Researcher: The target is a thioredoxin domain-containing protein from Heterotrichida.

Target sequence: MAFLGKILHSKAGNVSTSILSFKSPLLLYFSASWCPPCRSFTPILSEFYTKVNTPKKQCEIIFSTFDETKNDFDDYYEKMPWLTIPFEDKDIVINLAKKFEIESIPTLVLIDEKGNALSKSCRHEVTNKGVEALYSFKLLLSKN

Starting nanobody, numbered sequentially along the chain: EVQLVESGGGLVQAGGSLRLSCVASGIAGLSPNAAWYRQPPGNERDWVATIFNDDTYYADSVKGRFTVSRDNAKNTLYLQMNSLEPEDTATYYCWDLFNRIWGQGTLVTVSS

Here is the predicted structure of the unmutated complex.
């Protein structure tokens, strides 16, 4: 898990990247508080996350922030129920953004165990299909 | 290896205009993802405007008065500041988001 670092943050505290499972979809969410489309998409993604993970966890999302101040990051992350790359690990976020050639935000990327992008258009799947997007993500994982 | 140098700051009367420039030097040049921040005297650094590829974003306090733009041929980021108010008094910093480099800053003082 070197490409994600060693530690992620959650609402319940720190978690090791070693606990991440790739039997279920894992998505990277590139976003920032200064971006109005991001602020509009985040509640849609939160509804998806909550629905597909109740009662059983079926996917994980990791926030990758482009916010540069701690206050903006903290305020924005308060609205998110998932994991985040720590604010201090800006190098990890930028390296991922370069690797996946992120040219717009919000962007939601489905990744595999080796850190390859299986899809960079997951935002459109969530927006258009809601909870049904989970099956698209599972299918892409099964082909990998 | 990349350096950012801001210029164009100075003293201006309220209601006036200034154009700030941020020139990137070095092999990589200015990335397509860059921003302006400002630090008012005695305060934290605040976000002002971002250009992310072809998209621009503005803090509410400057929206409609400030315009961020980029000239790729000159590796230069600009901030056009119109209708300046005393509350705009700050040191303005250029930030290259993907190269993670700050400029040294340029002081803008708006007098009433």
């Amino acid at each position: 898990m070197a490409f994600l670092g060693k530690i992620l943050h959650s609402k319940a505290g720190n978690v090791s990247t070693s606990i991440l499972s790739f039997k279920s979809p894992l998505l990277l969410y590139f976003s920032a508080s200064w971006c109005p489309p991001c602020r509009s998409f985040t509640p849609i993604l939160s509804e998806f996350y909550t629905k597909v993970n109740t009662p059983k966890k079926q996917c994980e999302i990791i926030f990758s922030t482009f916010d540069e101040t701690k206050n903006d990051f903290d305020d924005y992350y308060e609205k998110m129920p998932w994991l985040t790359i720590p604010f201090e690990d800006k190098d990890i976020v930028i390296n991922l953004a370069k690797k996946f050639e992120i040219e717009s935000i919000p962007t939601l990327v489905l990744i595999d165990e080796k850190g390859n992008a299986l899809s960079k258009s997951c935002r459109h799947e969530v927006t258009n299909k809601g909870v049904e997007a989970l099956y698209s993500f599972k299918l892409l994982l099964s082909k990998n | 290896e990349v350096q950012l140098v801001e210029s164009g700051g100075g003293l201006v009367q309220a209601g006036g205009s200034l154009r700030l420039s941020c020139v990137a030097s070095g092999i990589a040049g200015l990335s397509p993802n860059a921003a302006w921040y400002r630090q008012p005297p005695g305060n934290e650094r605040d976000w002002v405007a971002t250009i992310f590829n072809d998209d621009t974003y503005y803090a509410d306090s400057v929206k409609g008065r400030f315009t961020v733009s980029r000239d790729n041929a000159k590796n230069t980021l600009y901030l056009q500041m119109n209708s300046l108010e005393p509350e705009d008094t700050a040191t303005y910093y250029c930030w290259d988001l993907f190269n993670r480099i700050w400029g040294q800053g340029t002081l803008v003082t708006v007098s009433s």

Modeller: All structures and outcomes here are computed rather than measured, so real binding may differ.

Researcher: Should F52Y+Y57L+R100N go into the affinity-maturation round?

Modeller: No; it is predicted to undermine binding severely. In the starting design, our reference, CDR2 residue F52 rests on target W34, F66, E103 and S104, and its neighbour Y57 covers target W34, C35 and P36. In CDR3, R100 forms a salt bridge with target D91. The variant has no reliable pose, and the blame cannot be divided among the mutations.

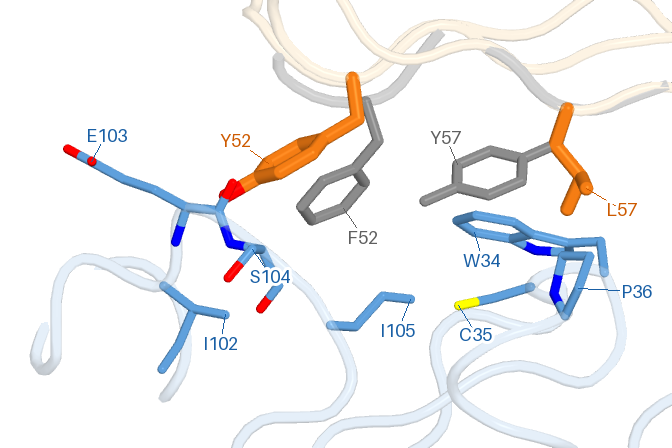
F52Y and Y57L overlaid on the reference pose near target W34, P36 and S104, with old side chains gray, new ones orange and target residues blue. Here and below, any dashes link polar atoms that lie close in one sampled model; the text follows the consensus of the predictions, so the two can differ.

Researcher: Where does T50I stand relative to the reference?

Modeller: Ahead in predicted binding, so it becomes the reference. Both threonine and isoleucine at this CDR2 position touch target W34. Replacing a hydroxyl with hydrocarbon probably suits the tryptophan ring better. The gain comes even though binder D46 now lies near the similarly charged target D72.

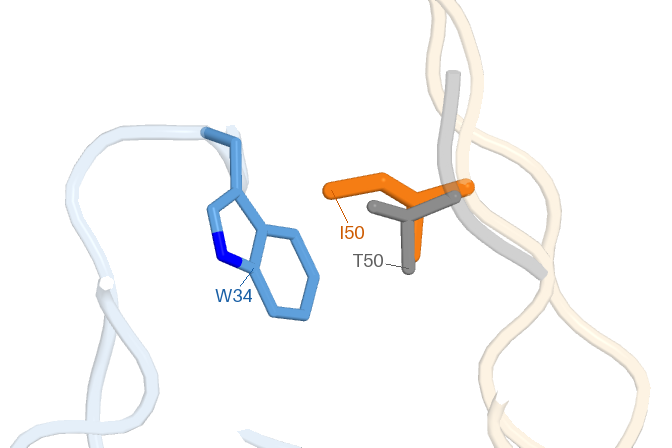
T50I beside target W34.

Researcher: Is the N33L variant a stronger binder than the reference?

Modeller: Yes, much stronger in the prediction, and it is carried forward. The CDR1 asparagine has no consistent contact, whereas leucine reaches both target W34 and F66. Filling the space by two aromatic rings with a nonpolar group seems to outweigh losing binder F52's packing against W34 and binder N53's against target E103.

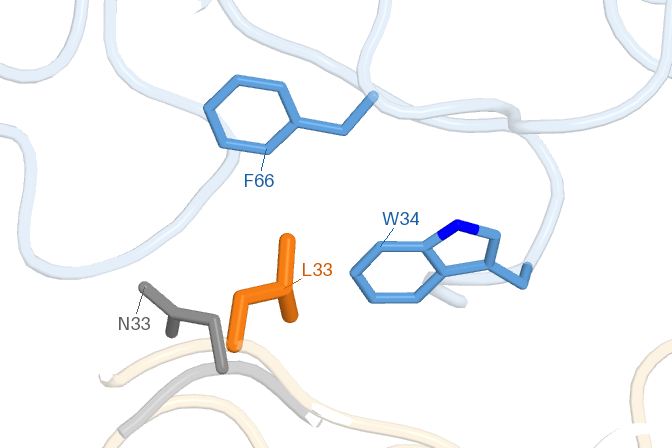
N33L with target W34 and F66.

Researcher: Is L97V worth including in maturation?

Modeller: It is optional; predicted binding seems unaffected, and the reference keeps leucine. L97 in CDR3 lies against target F66 and I94, while the shorter valine only grazes target E68 and I94. Binder W102 also loses touch with E68. The contacts do not explain why these losses cost so little.

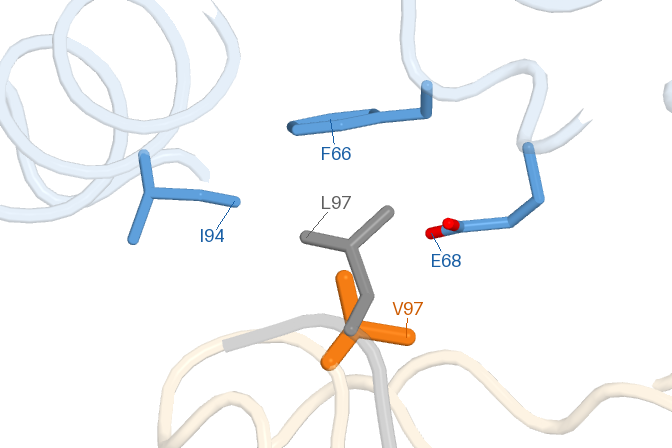
L97V near target F66, E68 and I94.

Researcher: How does I50L compare with the reference?

Modeller: It falls behind in modelled binding, so isoleucine stays. Both isomers sit against target W34, and the contacts offer no explanation. Side-chain shape may matter here, since the two are similarly hydrophobic.

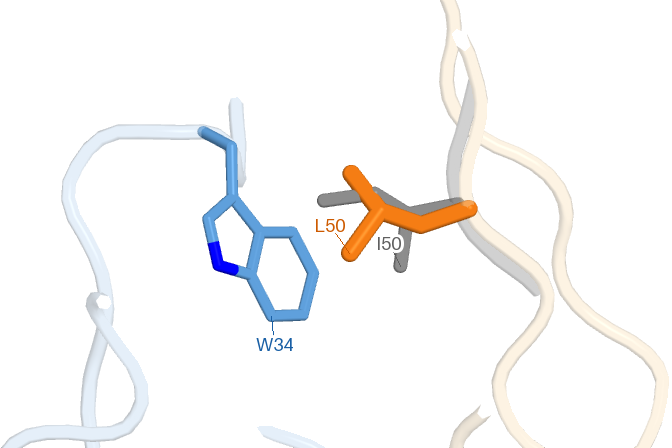
I50L next to target W34.

Researcher: Does N53S+D55T+F98Y bind more strongly than the reference?

Modeller: No, it is predicted to be weaker and is set aside. In CDR2, serine preserves N53's hydrogen bond to the target E103 backbone, while threonine loses D55's light touch on target S104. In CDR3, F98 contacts target F66, I94, A97 and K98. Tyrosine keeps only A97 and K98, but hydrogen bonds to the target I102 backbone. This step cannot show which mutation is costly.

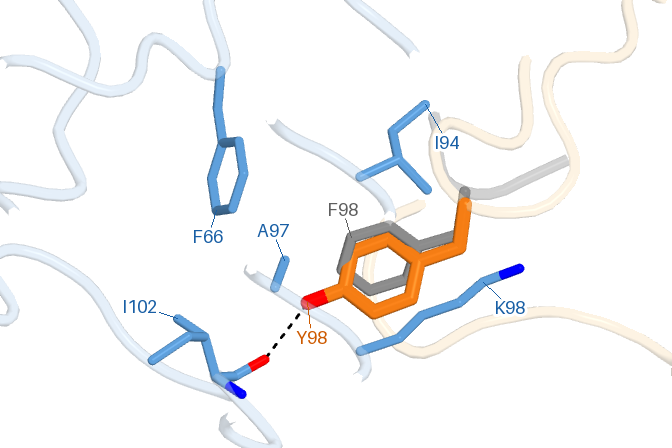
F98Y among target F66, I94, A97, K98 and I102.

Researcher: Should maturation take up F52D+N53F+Y57M?

Modeller: No; it looks very damaging to predicted binding, and the nanobody docks differently. Aspartate gives up F52's packing on target F66, E103 and S104 for a hydrogen bond to S104 and a salt bridge with target R123. F53 leans on S104, losing the backbone bond to E103. M57 touches target P36 and P37 but leaves W34 and C35. The new polar contacts apparently cannot make up for the combined losses.

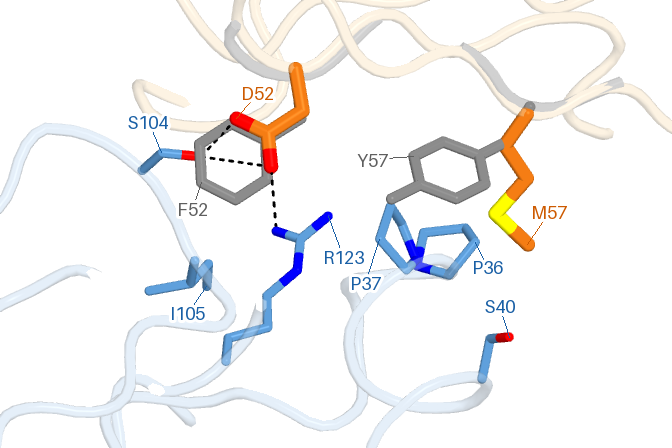
F52D and Y57M near target P36, P37, S104 and R123, with the old binder overlaid on the new pose.

Researcher: Where does L33E+Y57D+F98M place against the reference?

Modeller: Far behind in the prediction, with no dependable pose. Binder L33 and Y57 both normally touch target W34, and F98 spans target F66 and the helix carrying I94, A97 and K98. Putting two acids by the tryptophan while removing the phenylalanine ring plausibly disrupts the nonpolar contact, though no mutation is isolated.

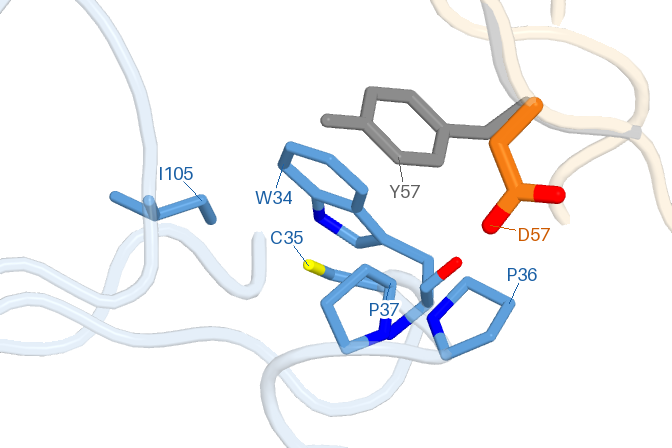
Y57D overlaid on the reference pose by target W34, C35 and P36.

Researcher: Is Y57G a stronger binder than the reference?

Modeller: No, it is computed to be much weaker. Tyrosine covers target W34, C35 and P36, whereas glycine hardly reaches W34. The pose shifts: binder framework residues Y37 and W47 gain contacts with target E68, and W47 with target T69, but binder L33 leaves W34 and W95 leaves E68. The tyrosine ring seems to help hold the whole nanobody in place.

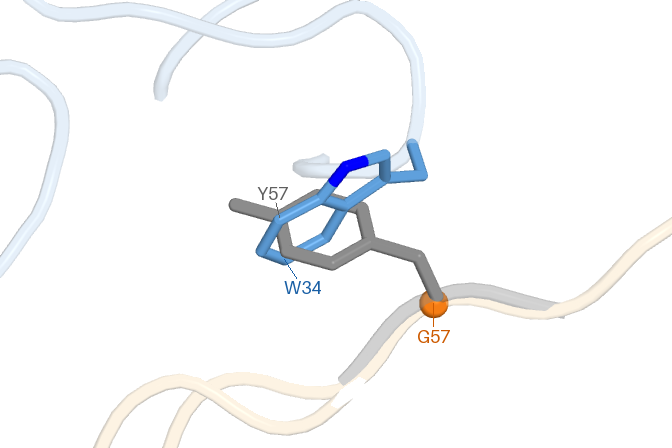
Y57G and target W34, with the old binder overlaid on the new pose.

Researcher: Does N53Y belong in the maturation round?

Modeller: It is optional; modelled binding is about the same, so asparagine remains. Tyrosine trades the hydrogen bond to the target E103 backbone for packing against that residue. Either the two interactions are worth about the same, or this position contributes little.

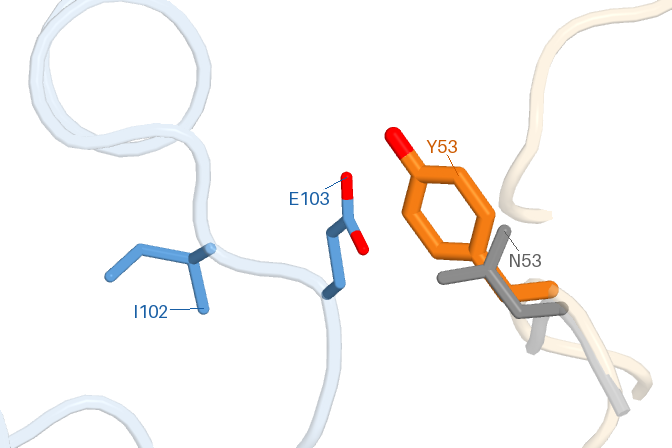
N53Y beside target I102 and E103.

Researcher: How does N53D+Y57D+R100K stand against the reference?

Modeller: Far behind in predicted binding, and no trustworthy pose emerges. In the reference, N53 bonds to the target E103 backbone, Y57 covers target W34 through P36, and R100 touches target I94 and pairs with D91. Lysine keeps the positive charge, but the aspartates put an acid near E103 and remove a ring. Given the glycine result, losing Y57 is a likely contributor.

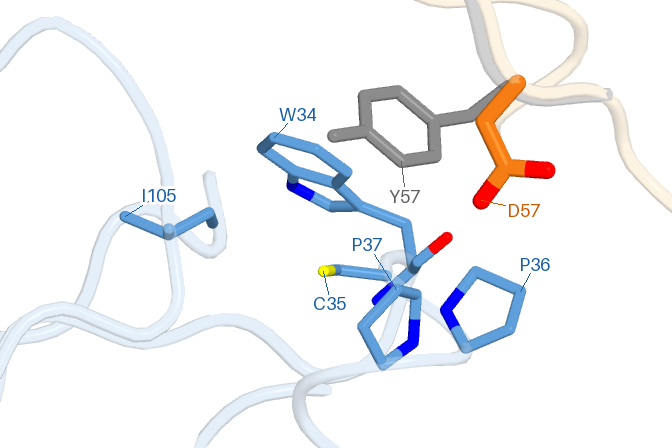
Y57D overlaid on the reference pose near target W34, C35, P36 and P37.

Researcher: Does L33Y give a stronger binder than the reference?

Modeller: No, a much weaker one by prediction. Tyrosine keeps leucine's contacts with target W34 and F66 and adds packing and a hydrogen bond with target E68. However, binder W95 loses E68 and binder F98 loses F66. The larger ring probably crowds its neighbours, so its extra contacts come at their expense.

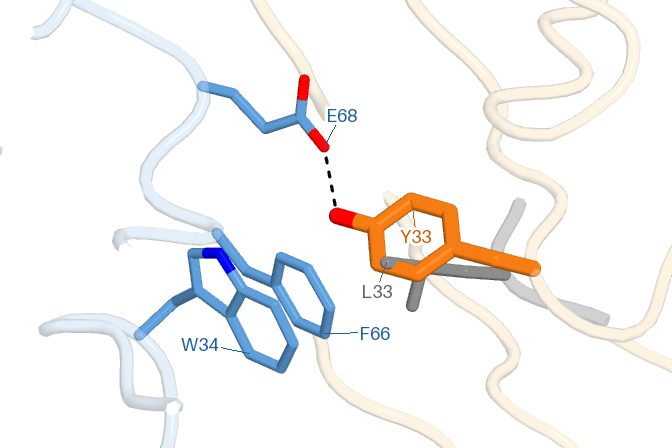
L33Y among target W34, F66 and E68.

Researcher: Should I50K+L97M+F98Y go forward into maturation?

Modeller: Yes; it seems to boost predicted binding and becomes the reference. Lysine still lies against target W34 and adds a salt bridge with target E68, a good use of its long hydrocarbon stem and charged tip. M97 keeps target F66 but loses I94, while Y98 keeps target I94, A97 and K98 but loses F66. Elsewhere, binder R100 gains target K90, binder W102 leaves E68, and binder D46 is no longer close to target D72. The salt bridge is an appealing explanation, but the credit belongs to the set.

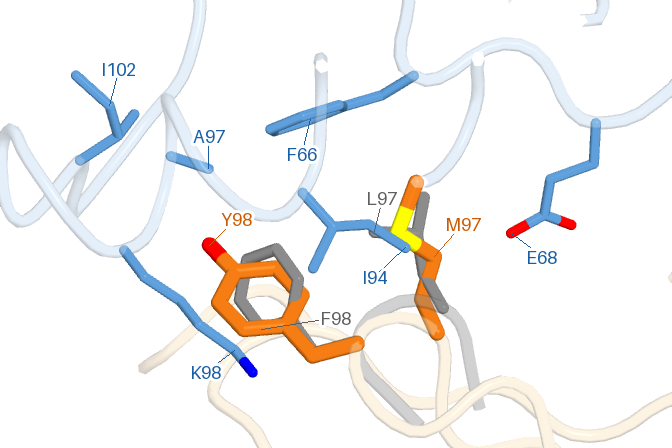
F98Y and L97M near target F66, I94, A97 and K98.

Researcher: Where does Y98D fall relative to this reference?

Modeller: Far behind in computed binding. Tyrosine lies across target I94, A97 and K98, while aspartate touches only K98 and forms no salt bridge with it. Binder W95 also loses a hydrogen bond to target E68. This helix appears to need broad coverage more than a charge to match its lysine.

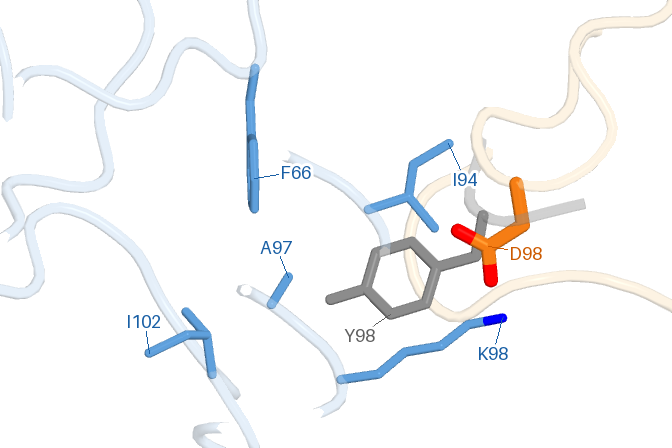
Y98D by target I94, A97 and K98.

Researcher: Is D55T alone stronger than the reference?

Modeller: No, it is predicted to be weaker. Aspartate just brushes target S104, and threonine makes no lasting contact, which is too small a difference to explain the drop well. The result does suggest that D55T contributed to the decline of N53S+D55T+F98Y.

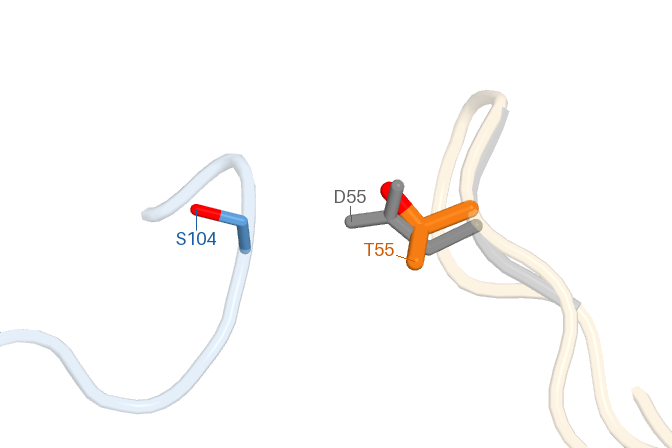
D55T near target S104.

Researcher: Should L33D be part of the maturation round?

Modeller: No; it is expected to undermine binding badly, leaving no credible pose. Leucine's packing against target W34 and F66 would give way to a short, charged group. Burying a carboxylate beside these rings, with the acidic target E68 nearby, is probably costly.

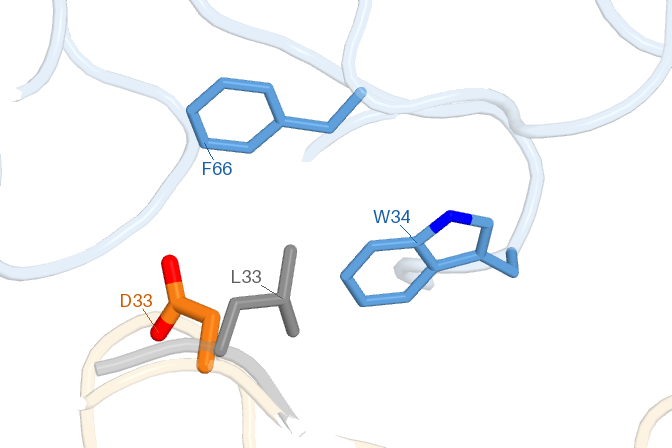
L33D overlaid on the reference pose beside target W34 and F66.

Researcher: And how does Y57R compare with the reference?

Modeller: It is far behind in predicted binding, again without a reliable pose. Arginine is large, but its flexible, charged side chain presumably cannot replace a ring lying over target W34, C35 and P36. Size alone does not seem sufficient here.

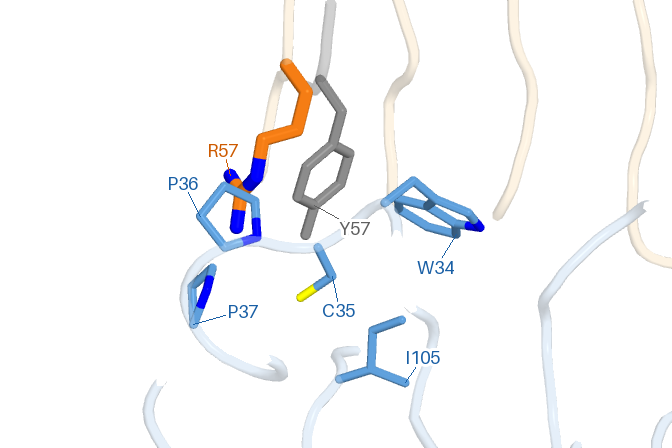
Y57R overlaid on the reference pose by target W34, C35 and P36.

Researcher: Which design is best overall?

Modeller: The one carrying N33L+T50K+L97M+F98Y relative to the start. Its predicted binding is far better than the starting design's, and its interface is modelled with confidence.

Final sequence: EVQLVESGGGLVQAGGSLRLSCVASGIAGLSPLAAWYRQPPGNERDWVAKIFNDDTYYADSVKGRFTVSRDNAKNTLYLQMNSLEPEDTATYYCWDMYNRIWGQGTLVTVSS

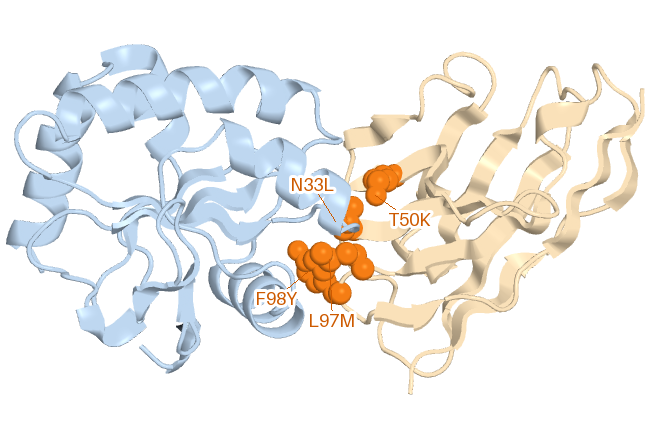
The whole final complex, with the target pale blue, the binder pale orange and side chains that differ from the start as orange spheres.

Researcher: What does this target want from a binder?

Modeller: The predictions favor close nonpolar packing around target W34 and F66. That means a medium-sized hydrophobic residue, leucine, at binder position 33, and tyrosine at 57 to cover target W34, C35 and P36. Binder W47 and F52 complete this patch, although F52 is only ever changed alongside other residues. At binder position 50, isoleucine does better than threonine or leucine, and lysine, as part of a combination, touches W34 while pairing with target E68. Binder Y37 and W95 also hydrogen bond to that glutamate.

On the target helix, the favored designs have an aromatic ring at binder position 98 over I94, A97 and K98, and binder R100 paired with D91. Binder positions 53 and 97 tolerate some variation, while aspartate is preferred to threonine at 55. The predictions argue against aspartate at binder positions 33 and 98, a bulky ring at 33, and giving up Y57. They also caution against gaining a polar contact at the cost of the surrounding packing.